# Reading a nanobody interface against Acyl-coenzyme A thioesterase 13, one substitution at a time

The target is Acyl-coenzyme A thioesterase 13 from Panpulmonata: MAARAGGRLTFDALKKFVADRAKSPGYESIFDQLKVVSGGDGNCSCELVVSPKMLNDFGTLHGGVTASLVDAVSTYALTTTGSGRPGSSVDLNISYLRPVKVNEVITISARTLSCGRTIAFSCVDITKTNTGQLVAQGRHSKFVGEPKTSGSSTSS
The starting design, a nanobody (VHH) numbered sequentially like the target: QVQLVESGGGLVQAGGSLRLSCAASGRTSSIIEMGWFRQAPGKEREFVAAITVEFGFTYYADSVKGRFTISRDNAKNTVYLQMNSLKPEDTAVYYCAALQPLTEDSPNDEYQYWGQGTQVTVSS

Folding the sequences together gives this model.
């Protein structure tokens, strides 16, 4: 099965990529329950059941986890369009609108707004899956230009 | 201080289409999301669809995906629900709802404003 089409990830490759990152020993393992629902053409939608390791001291979804979801899922969306480069973060902006409790299911929906040769812009909504209530909104800009050395690139 | 008024309900045969409208008035500048819920007799009110104001993402209950489309008039605080391929199971009172950001005085996780509802009846 081809992992990329014209440099961009296929939907099946994206699902595997997300699942494999959840098994890494580092920070990305916090997303072990993140499921890719749809992806392609600069879009990606994921679902997540909020688990105890994701909570702040008040028992609601940690703002840092929210920010990490905006970062990650917008990057997944970006890999499905343009050159497919995940790029490096330039700016990440989050508006926190509503708390989420443990065991609630959230949907993270990302759209690539534009992807030039060097800079890509994305937007993200996070909602409670069962009621549609908006939880958070994010904007993410990324450098997607050519790596400074032989093909090395990162995402964040 | 937000008022929501639904319109467009009625009687339609299975397989037919209806378009619901919901106009918001009053202090609408703080609305961040609008949506539709429905309630059939003897059942709990259930989520149908929502659209976010700033980015325009749309969300649907599984039971209506592919058949219903929510949209919003960019110039107005009006949302529409286009209902195609209607089934008898879609028979319900449809309610428009609007969401505002939470404040210290808004501890509830529910939508803050609700319309009075419009009846949709789908005959076999």
């Amino acid at each position: 099965m081809a992992a990329r089409a014209g440099g961009r990830l296929t939907f099946d490759a994206l699902k595997k990529f997300v699942a494999d990152r959840a098994k890494s020993p580092g920070y990305e393992s916090i997303f072990d329950q993140l499921k890719v629902v749809s992806g392609g053409d600069g879009n990606c939608s994921c679902e997540l059941v909020v688990s105890p390791k994701m909570l702040n001291d008040f028992g609601t979804l940690h703002g840092g986890v929210t920010a990490s979801l905006v970062d990650a899922v917008s990057t997944y969306a970006l890999t499905t369009t343009g050159s497919g480069r995940p790029g490096s973060s330039v700016d990440l902006n989050i508006s926190y609108l509503r708390p989420v409790k443990v065991n609630e299911v959230i949907t993270i929906s990302a759209r690539t707004l534009s992807c030039g040769r060097t800079i890509a812009f994305s937007c993200v909504d996070i909602t409670k899956t069962n009621t549609g209530q908006l939880v958070a909104q994010g904007r993410h800009s990324k450098f997607v230009g050519e790596p400074k050395t032989s093909g090395s690139s990162t995402s964040s | 201080q937000v008022q929501l008024v639904e319109s467009g309900g009625g009687l339609v045969q299975a397989g037919g289409s209806l378009r619901l409208s919901c106009a918001a008035s009053g202090r609408t500048s703080s609305i961040i999301e609008m949506g539709w819920f429905r309630q059939a007799p003897g059942k709990e009110r259930e989520f149908v669809a929502a659209i976010t104001v700033e980015f325009g993402f749309t969300y649907y209950a599984d039971s209506v995906k592919g058949r219903f489309t929510i949209s919003r008039d960019n110039a107005k605080n009006t949302v529409y629900l286009q209902m195609n391929s209607l089934k008898p199971e879609d028979t319900a009172v449809y309610y428009c709802a609007a969401l505002q950001p939470l404040t210290e005085d808004s501890p509830n996780d529910e939508y803050q404003y609700w319309g009075q509802g419009t009846q949709v009846t789908v005959s076999s």

Every structure and every verdict on binding below is computed from predicted models; nothing here has been measured.

## Y59W

Tyr59 sits in CDR2 of the nanobody, where its ring rests against Thr107 and Thr127 of the target. What happens when a bulkier aromatic, tryptophan, takes its place in the starting design?

Prediction: the variant is far inferior by the score, and the starting design remains the best design so far. The model does not settle on a reliable pose, so no new contacts can be read for Trp59. A likely reason is size: the larger ring system may not fit where tyrosine does.

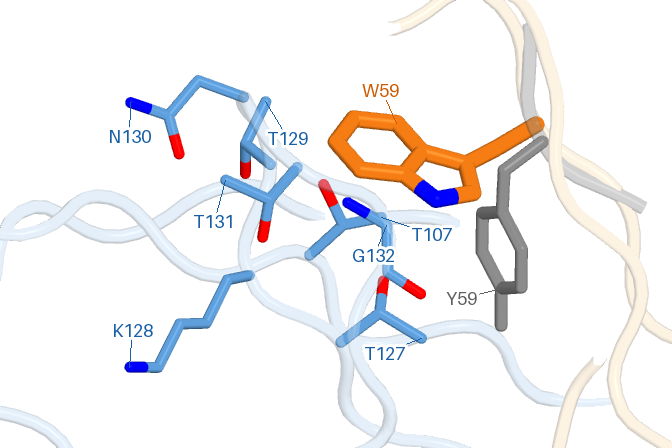
Close-up of Y59W, with the old side chain in gray, the new one in orange and target residues, including Thr107 and Thr127, in blue. These views use one predicted model apiece and draw its polar contacts as dashes; the text follows the consensus of the predictions, so the two can differ.

## Q100V

Gln100, in CDR3, reaches the target through its own backbone, which hydrogen-bonds to Arg98. Does it matter if the polar side chain becomes a small hydrophobic one?

Prediction: the variant is level with the best design so far by the score, and the substitution is not carried forward. Val100 keeps the same backbone hydrogen bond to Arg98. Since the contact does not depend on the side chain, it is plausible that changing the side chain costs little.

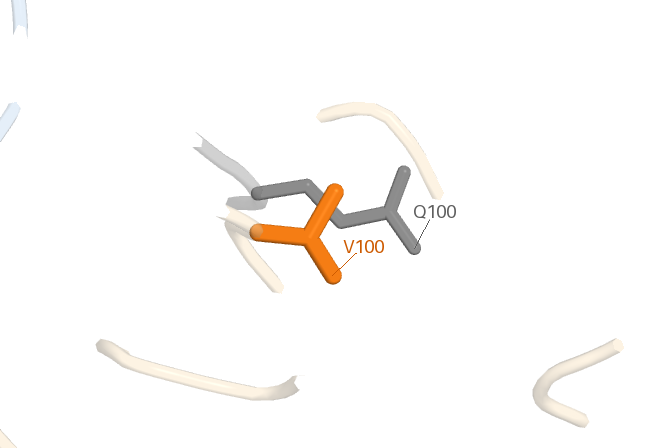
Close-up of Q100V, where no target residue is close enough to be drawn.

## F57W

Phe57 is a central CDR2 contact. Its ring lies against target residues Ser109, Ala110, Arg111, Cys123, Val124 and Asp125. Can the same site take the larger ring system of tryptophan?

Prediction: far inferior by the score, so Phe57 stays. The modelled pose is not dependable, and Trp57 has no contacts worth interpreting. The aromatic character is kept while the bulk grows, which suggests that this site has little room to spare.

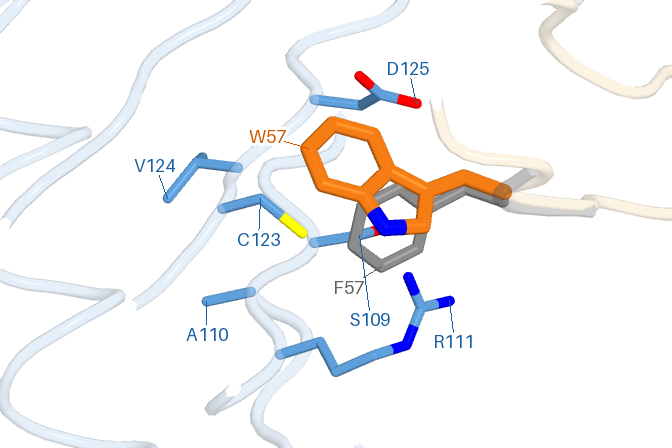
Close-up of F57W, laid onto the earlier design's pose, with target residues Ser109 to Arg111 and Cys123 to Asp125.

## D109E

Asp109, in CDR3, forms a salt bridge with Lys128 of the target. Glutamate carries the same negative charge on a side chain one carbon longer. Is that a harmless exchange?

Prediction: this variant, too, is far inferior by the score, and Asp109 is retained. No trustworthy pose emerges, so the fate of the salt bridge is unknown. Charge is unchanged, so the added length is the likelier culprit, though the contacts cannot confirm it.

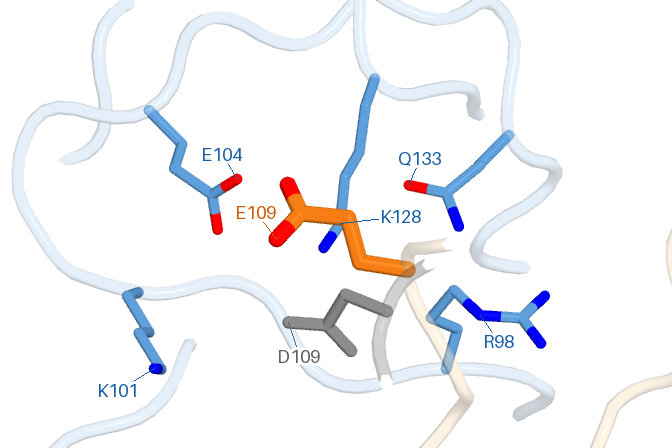
Close-up of D109E, laid onto the earlier design's pose, with target residues including Lys128 and Arg98.

## E54Y/F55E

Two neighbors in CDR2 change together. Glu54 forms a salt bridge with Arg139 of the target. Phe55 hydrogen-bonds to Arg111 through its backbone, while its ring covers Cys123, Val124, Asp125, Gln137 and Arg139. What if the first becomes aromatic and the second acidic?

Prediction: the variant is far inferior by the score and is set aside. Neither Tyr54 nor Glu55 can be placed with confidence. The pair removes an acid facing an arginine and puts a charge where a hydrophobic ring sat, which may explain the drop, but the two effects cannot be separated here.

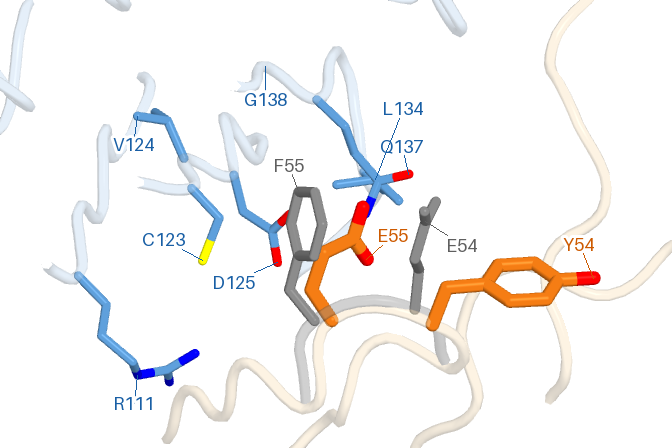
Close-up of E54Y/F55E, laid onto the earlier design's pose, with target residues including Arg111, Cys123, Val124 and Asp125.

## L102P/N108D

Both positions are in CDR3. Leu102 lies against Arg98 and Pro99 of the target, whereas Asn108 has no lasting contact with it. How does the loop fare with a proline at the first position and an acid at the second?

Prediction: the variant is superior by the score. Both substitutions are carried forward in the new best design so far. Pro102 now rests on Leu97 and Arg98. Asp108 hydrogen-bonds through its backbone to Arg98 and Gln133 and touches Pro99, while the side chain of Tyr111 gains a hydrogen bond to the backbone of Gln133. Proline's stiffness may help hold the loop in a useful shape, but the credit belongs to the pair.

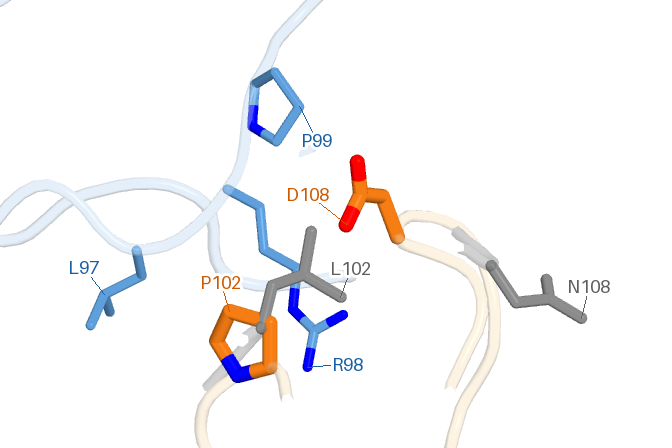
Close-up of L102P/N108D, with target residues Leu97, Arg98 and Pro99.

## P107D

Next to the new Asp108 is Pro107, which only grazes Arg98 of the target. Would another acid here find more to do?

Prediction: the two designs are about equal by the score, and Pro107 stays. Asp107 makes the same marginal contact with Arg98. The position seems too peripheral for its side chain to matter much.

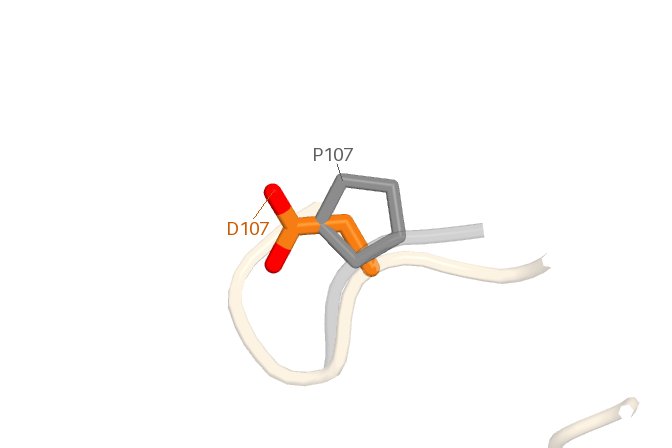
Close-up of P107D, where no target residue is close enough to be drawn.

## P101R

Pro101, also in CDR3, has only a glancing contact with Arg98 of the target. What does a long, positively charged arginine do there?

Prediction: far inferior by the score; Pro101 is kept. Arg101 skims Leu97 instead, and the binder's Glu33 loses its contact with Gln133. Placing a positive charge near the target's Arg98 is probably unfavorable, yet these small contact changes do not fully account for so large a fall.

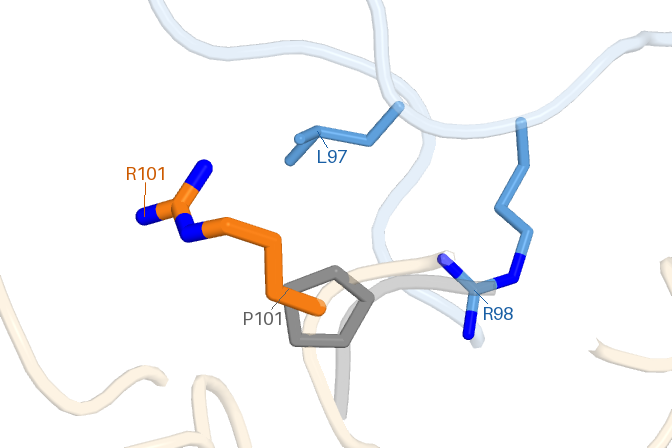
Close-up of P101R, with target residues Leu97 and Arg98.

## F57G

Phe57 still fills its place among Ser109, Ala110, Arg111, Cys123, Val124 and Asp125. What remains if glycine removes the side chain altogether?

Prediction: the variant is far inferior by the score, and phenylalanine is retained. Once more the model offers no pose to rely on. The simplest inference is that losing the whole ring gives up hydrophobic contact that the interface depends on.

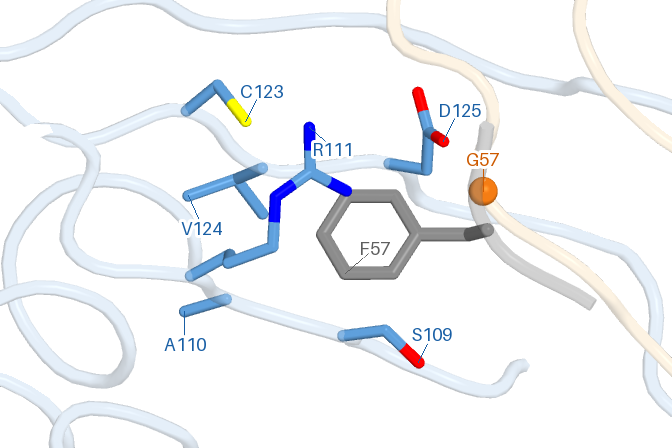
Close-up of F57G, with target residues Ser109 to Arg111 and Cys123 to Asp125.

## L99D

Leu99, in CDR3, leans on Arg98, Gln133 and Leu134 of the target. Is a hydrophobic side chain the best match for that mixed surface, or can aspartate serve?

Prediction: the aspartate variant is superior by the score and becomes the best design so far, so L99D is carried forward. Asp99 forms a salt bridge with Arg98 and a hydrogen bond with Gln133, and Tyr59 gains a hydrogen bond to Ser109. In exchange, Asp108 loses its backbone hydrogen bond to Gln133, and Tyr111 loses its bond to that residue's backbone. Opposite charges at Asp99 and Arg98 are the likely advantage.

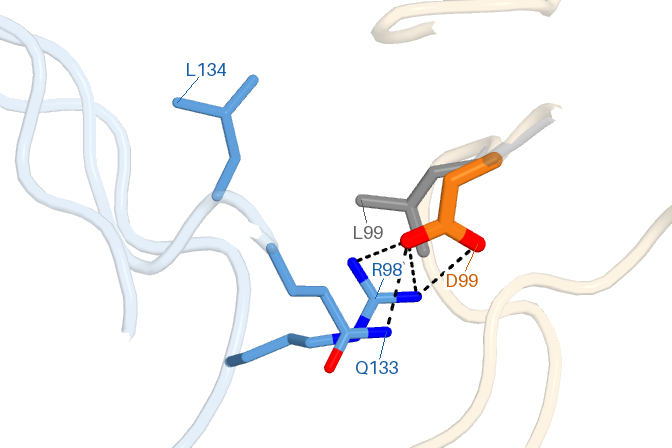
Close-up of L99D, with target residues Arg98, Gln133 and Leu134.

## F55M/D99N

In the best design so far, Phe55 contacts Cys123, Val124, Gln137 and Arg139 and hydrogen-bonds to Arg111 through its backbone. Asp99 holds its salt bridge with Arg98 and its hydrogen bond with Gln133. What if the ring becomes a flexible methionine and the acid its neutral amide?

Prediction: far inferior by the score, and neither substitution is kept. Met55 preserves the backbone hydrogen bond but otherwise touches only Cys123, and Asn99 merely brushes Arg98 and Gln133. Glu33 picks up a salt bridge with Arg98, while Tyr59 loses a hydrogen bond to Asp125 and Gln100 its backbone bond to Arg98. Asparagine has no charge to offer Arg98, a plausible part of the loss, but the two changes are not isolated.

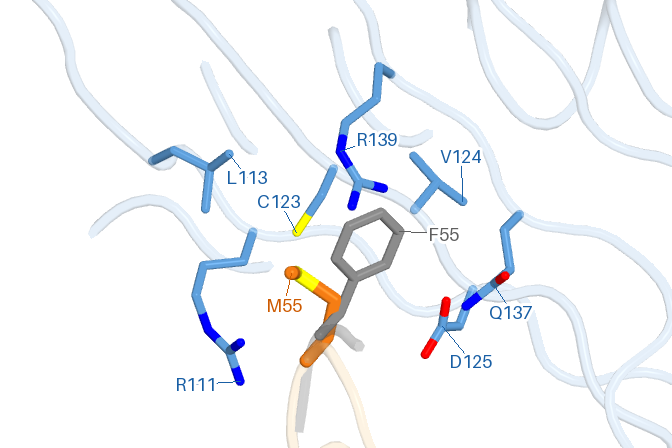
Close-up of F55M, from the variant F55M/D99N, with target residues including Arg111, Cys123, Val124 and Arg139.

## E33N

Glu33, in CDR1, touches Gln133 and Leu134 of the target, and its side chain hydrogen-bonds to the backbone of Leu134. Can a shorter, uncharged asparagine do as well?

Prediction: the variant is superior by the score, and E33N joins the substitutions carried forward. Asn33 hydrogen-bonds to the backbone of Gly132 instead. Around it, Ile32 reaches Leu97, Ala50 meets Gly132 and Phe55 regains Asp125, while Thr52 loses Leu134 and Tyr59 its hydrogen bond to Asp125. The smaller side chain may let the surrounding residues settle closer to the target.

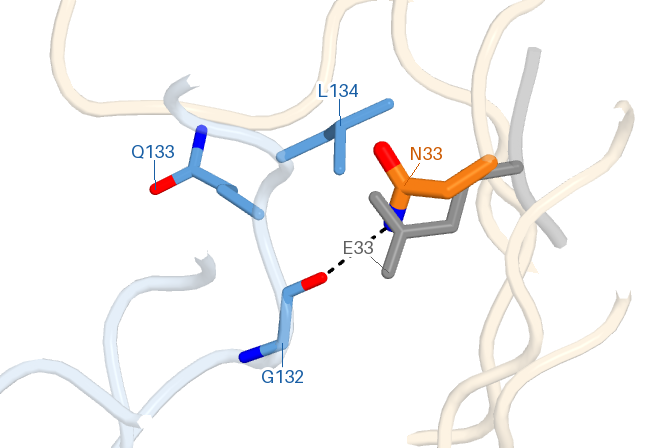
Close-up of E33N, with target residues Gly132, Gln133 and Leu134.

## I32V

Ile32, in CDR1, now touches both Leu97 and Leu134 of the target. How much does trimming it to valine cost?

Prediction: next to nothing; the designs are level by the score, and Ile32 stays. Val32 keeps Leu134 but gives up Leu97, and Glu110 loses a backbone hydrogen bond to Gln133. Valine is still hydrophobic, which may be enough at this spot.

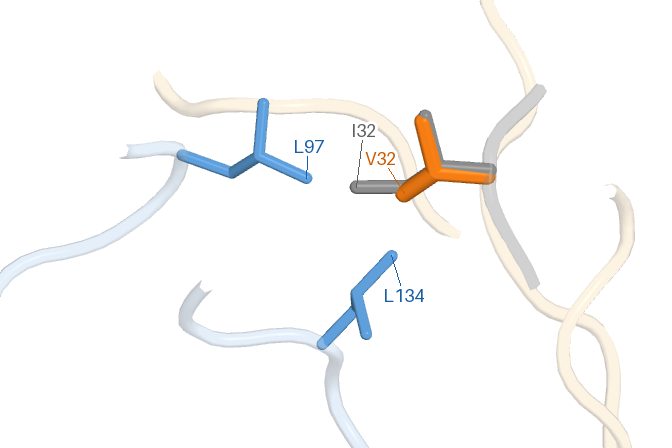
Close-up of I32V, with target residues Leu97 and Leu134.

## F57L

Phe57 keeps its full set of neighbors: Ser109, Ala110, Arg111, Cys123, Val124 and Asp125. Can leucine, hydrophobic but without a ring, stand in for it?

Prediction: the variant is inferior by the score, plainly though not drastically, and Phe57 remains. Leu57 holds on to Ser109, Arg111 and Asp125 only. Thr52 gains contact with Leu134, and Tyr59 exchanges its hydrogen bond to Ser109 for one to Asp125. Leucine probably covers less of the surface than the aromatic ring.

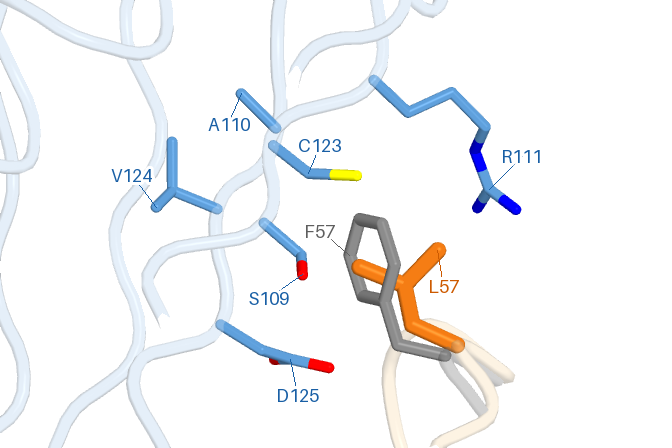
Close-up of F57L, with target residues Ser109 to Arg111 and Cys123 to Asp125.

## D99E

Asp99 pairs with Arg98 and hydrogen-bonds to Gln133 of the target. Does the acid still work with one more carbon in its side chain?

Prediction: the score puts the variant on a par with the best design so far, and Asp99 is kept. Glu99 retains the salt bridge, lies against Gln133 and hydrogen-bonds to the backbone of Leu134. Elsewhere, Thr52 gains Leu134 and Pro102 gains Leu97, whereas Ile32 loses Leu97, Ala50 loses Gly132 and Gln100 loses its backbone bond to Arg98. The preserved negative charge probably explains why so little changes overall.

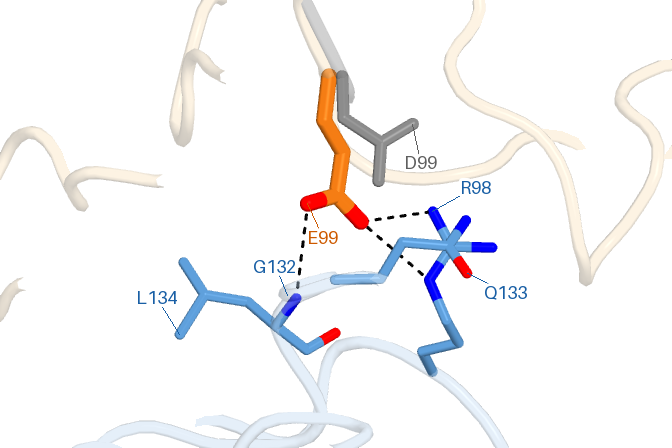
Close-up of D99E, with target residues Arg98, Gly132, Gln133 and Leu134.

## F55Y/E110Y

Phe55 covers Cys123, Val124, Asp125, Gln137 and Arg139 and bonds to Arg111 through its backbone. Glu110, in CDR3, makes a backbone hydrogen bond to Gln133. What follows when both become tyrosine?

Prediction: no real difference by the score, and neither substitution is adopted. Tyr55 keeps every contact and adds a hydrogen bond to Arg139, but Glu54 loses its salt bridge with that same arginine. Tyr110 only skirts Gln133. Gains and losses may offset each other, though the pair hides what each change does alone.

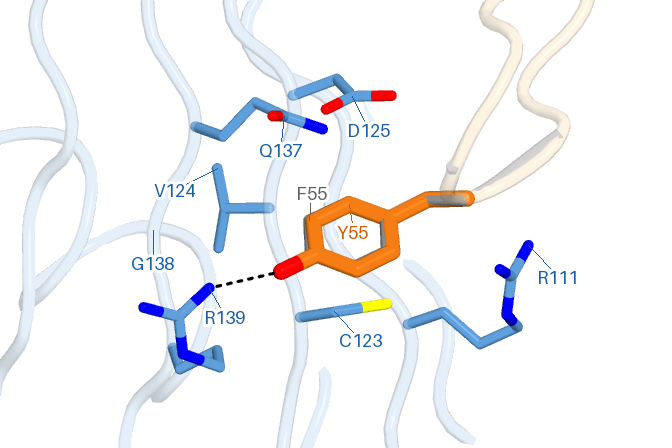
Close-up of F55Y, from the variant F55Y/E110Y, with target residues including Arg111, Cys123, Val124 and Arg139.

## The overall best design

The best design overall is the E33N variant, which combines L102P, N108D, L99D and E33N. It is far superior to the starting design by the score, and its predicted interface is confident.

The final nanobody sequence: QVQLVESGGGLVQAGGSLRLSCAASGRTSSIINMGWFRQAPGKEREFVAAITVEFGFTYYADSVKGRFTISRDNAKNTVYLQMNSLKPEDTAVYYCAADQPPTEDSPDDEYQYWGQGTQVTVSS

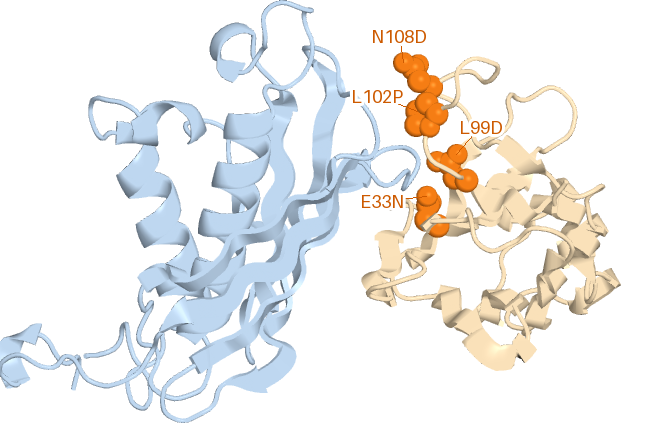
The whole final complex, with the target in pale blue, the binder in pale orange and the side chains that differ from the start shown as orange spheres.

## What this target wants from a binder

The predictions favor a hydrophobic, aromatic core in CDR2. Position 57 wants phenylalanine: tryptophan and glycine fare far worse, and leucine is a milder step down. Position 55 also appears to want an aromatic ring, since tyrosine is tolerated there, while glutamate and methionine appear only in failing pairs. Tyr59 is best left alone, at least in preference to tryptophan.

Around Arg98, the predictions favor negative charge. Aspartate at position 99 improves on leucine, and glutamate does equally well; asparagine falls short, but only alongside F55M. An arginine at position 101 is best avoided. At position 109, which faces Lys128, the acid should be aspartate, because glutamate fares far worse. Acid is therefore not enough by itself: length can matter too.

Elsewhere, the predictions favor a short polar asparagine at position 33, near Gly132, and a modest hydrophobic residue at position 32, where isoleucine and valine are equivalent. Proline at 102 with aspartate at 108 helps as a pair. Positions 100 and 107 tolerate the changes tried, so they offer freedom rather than obvious gains.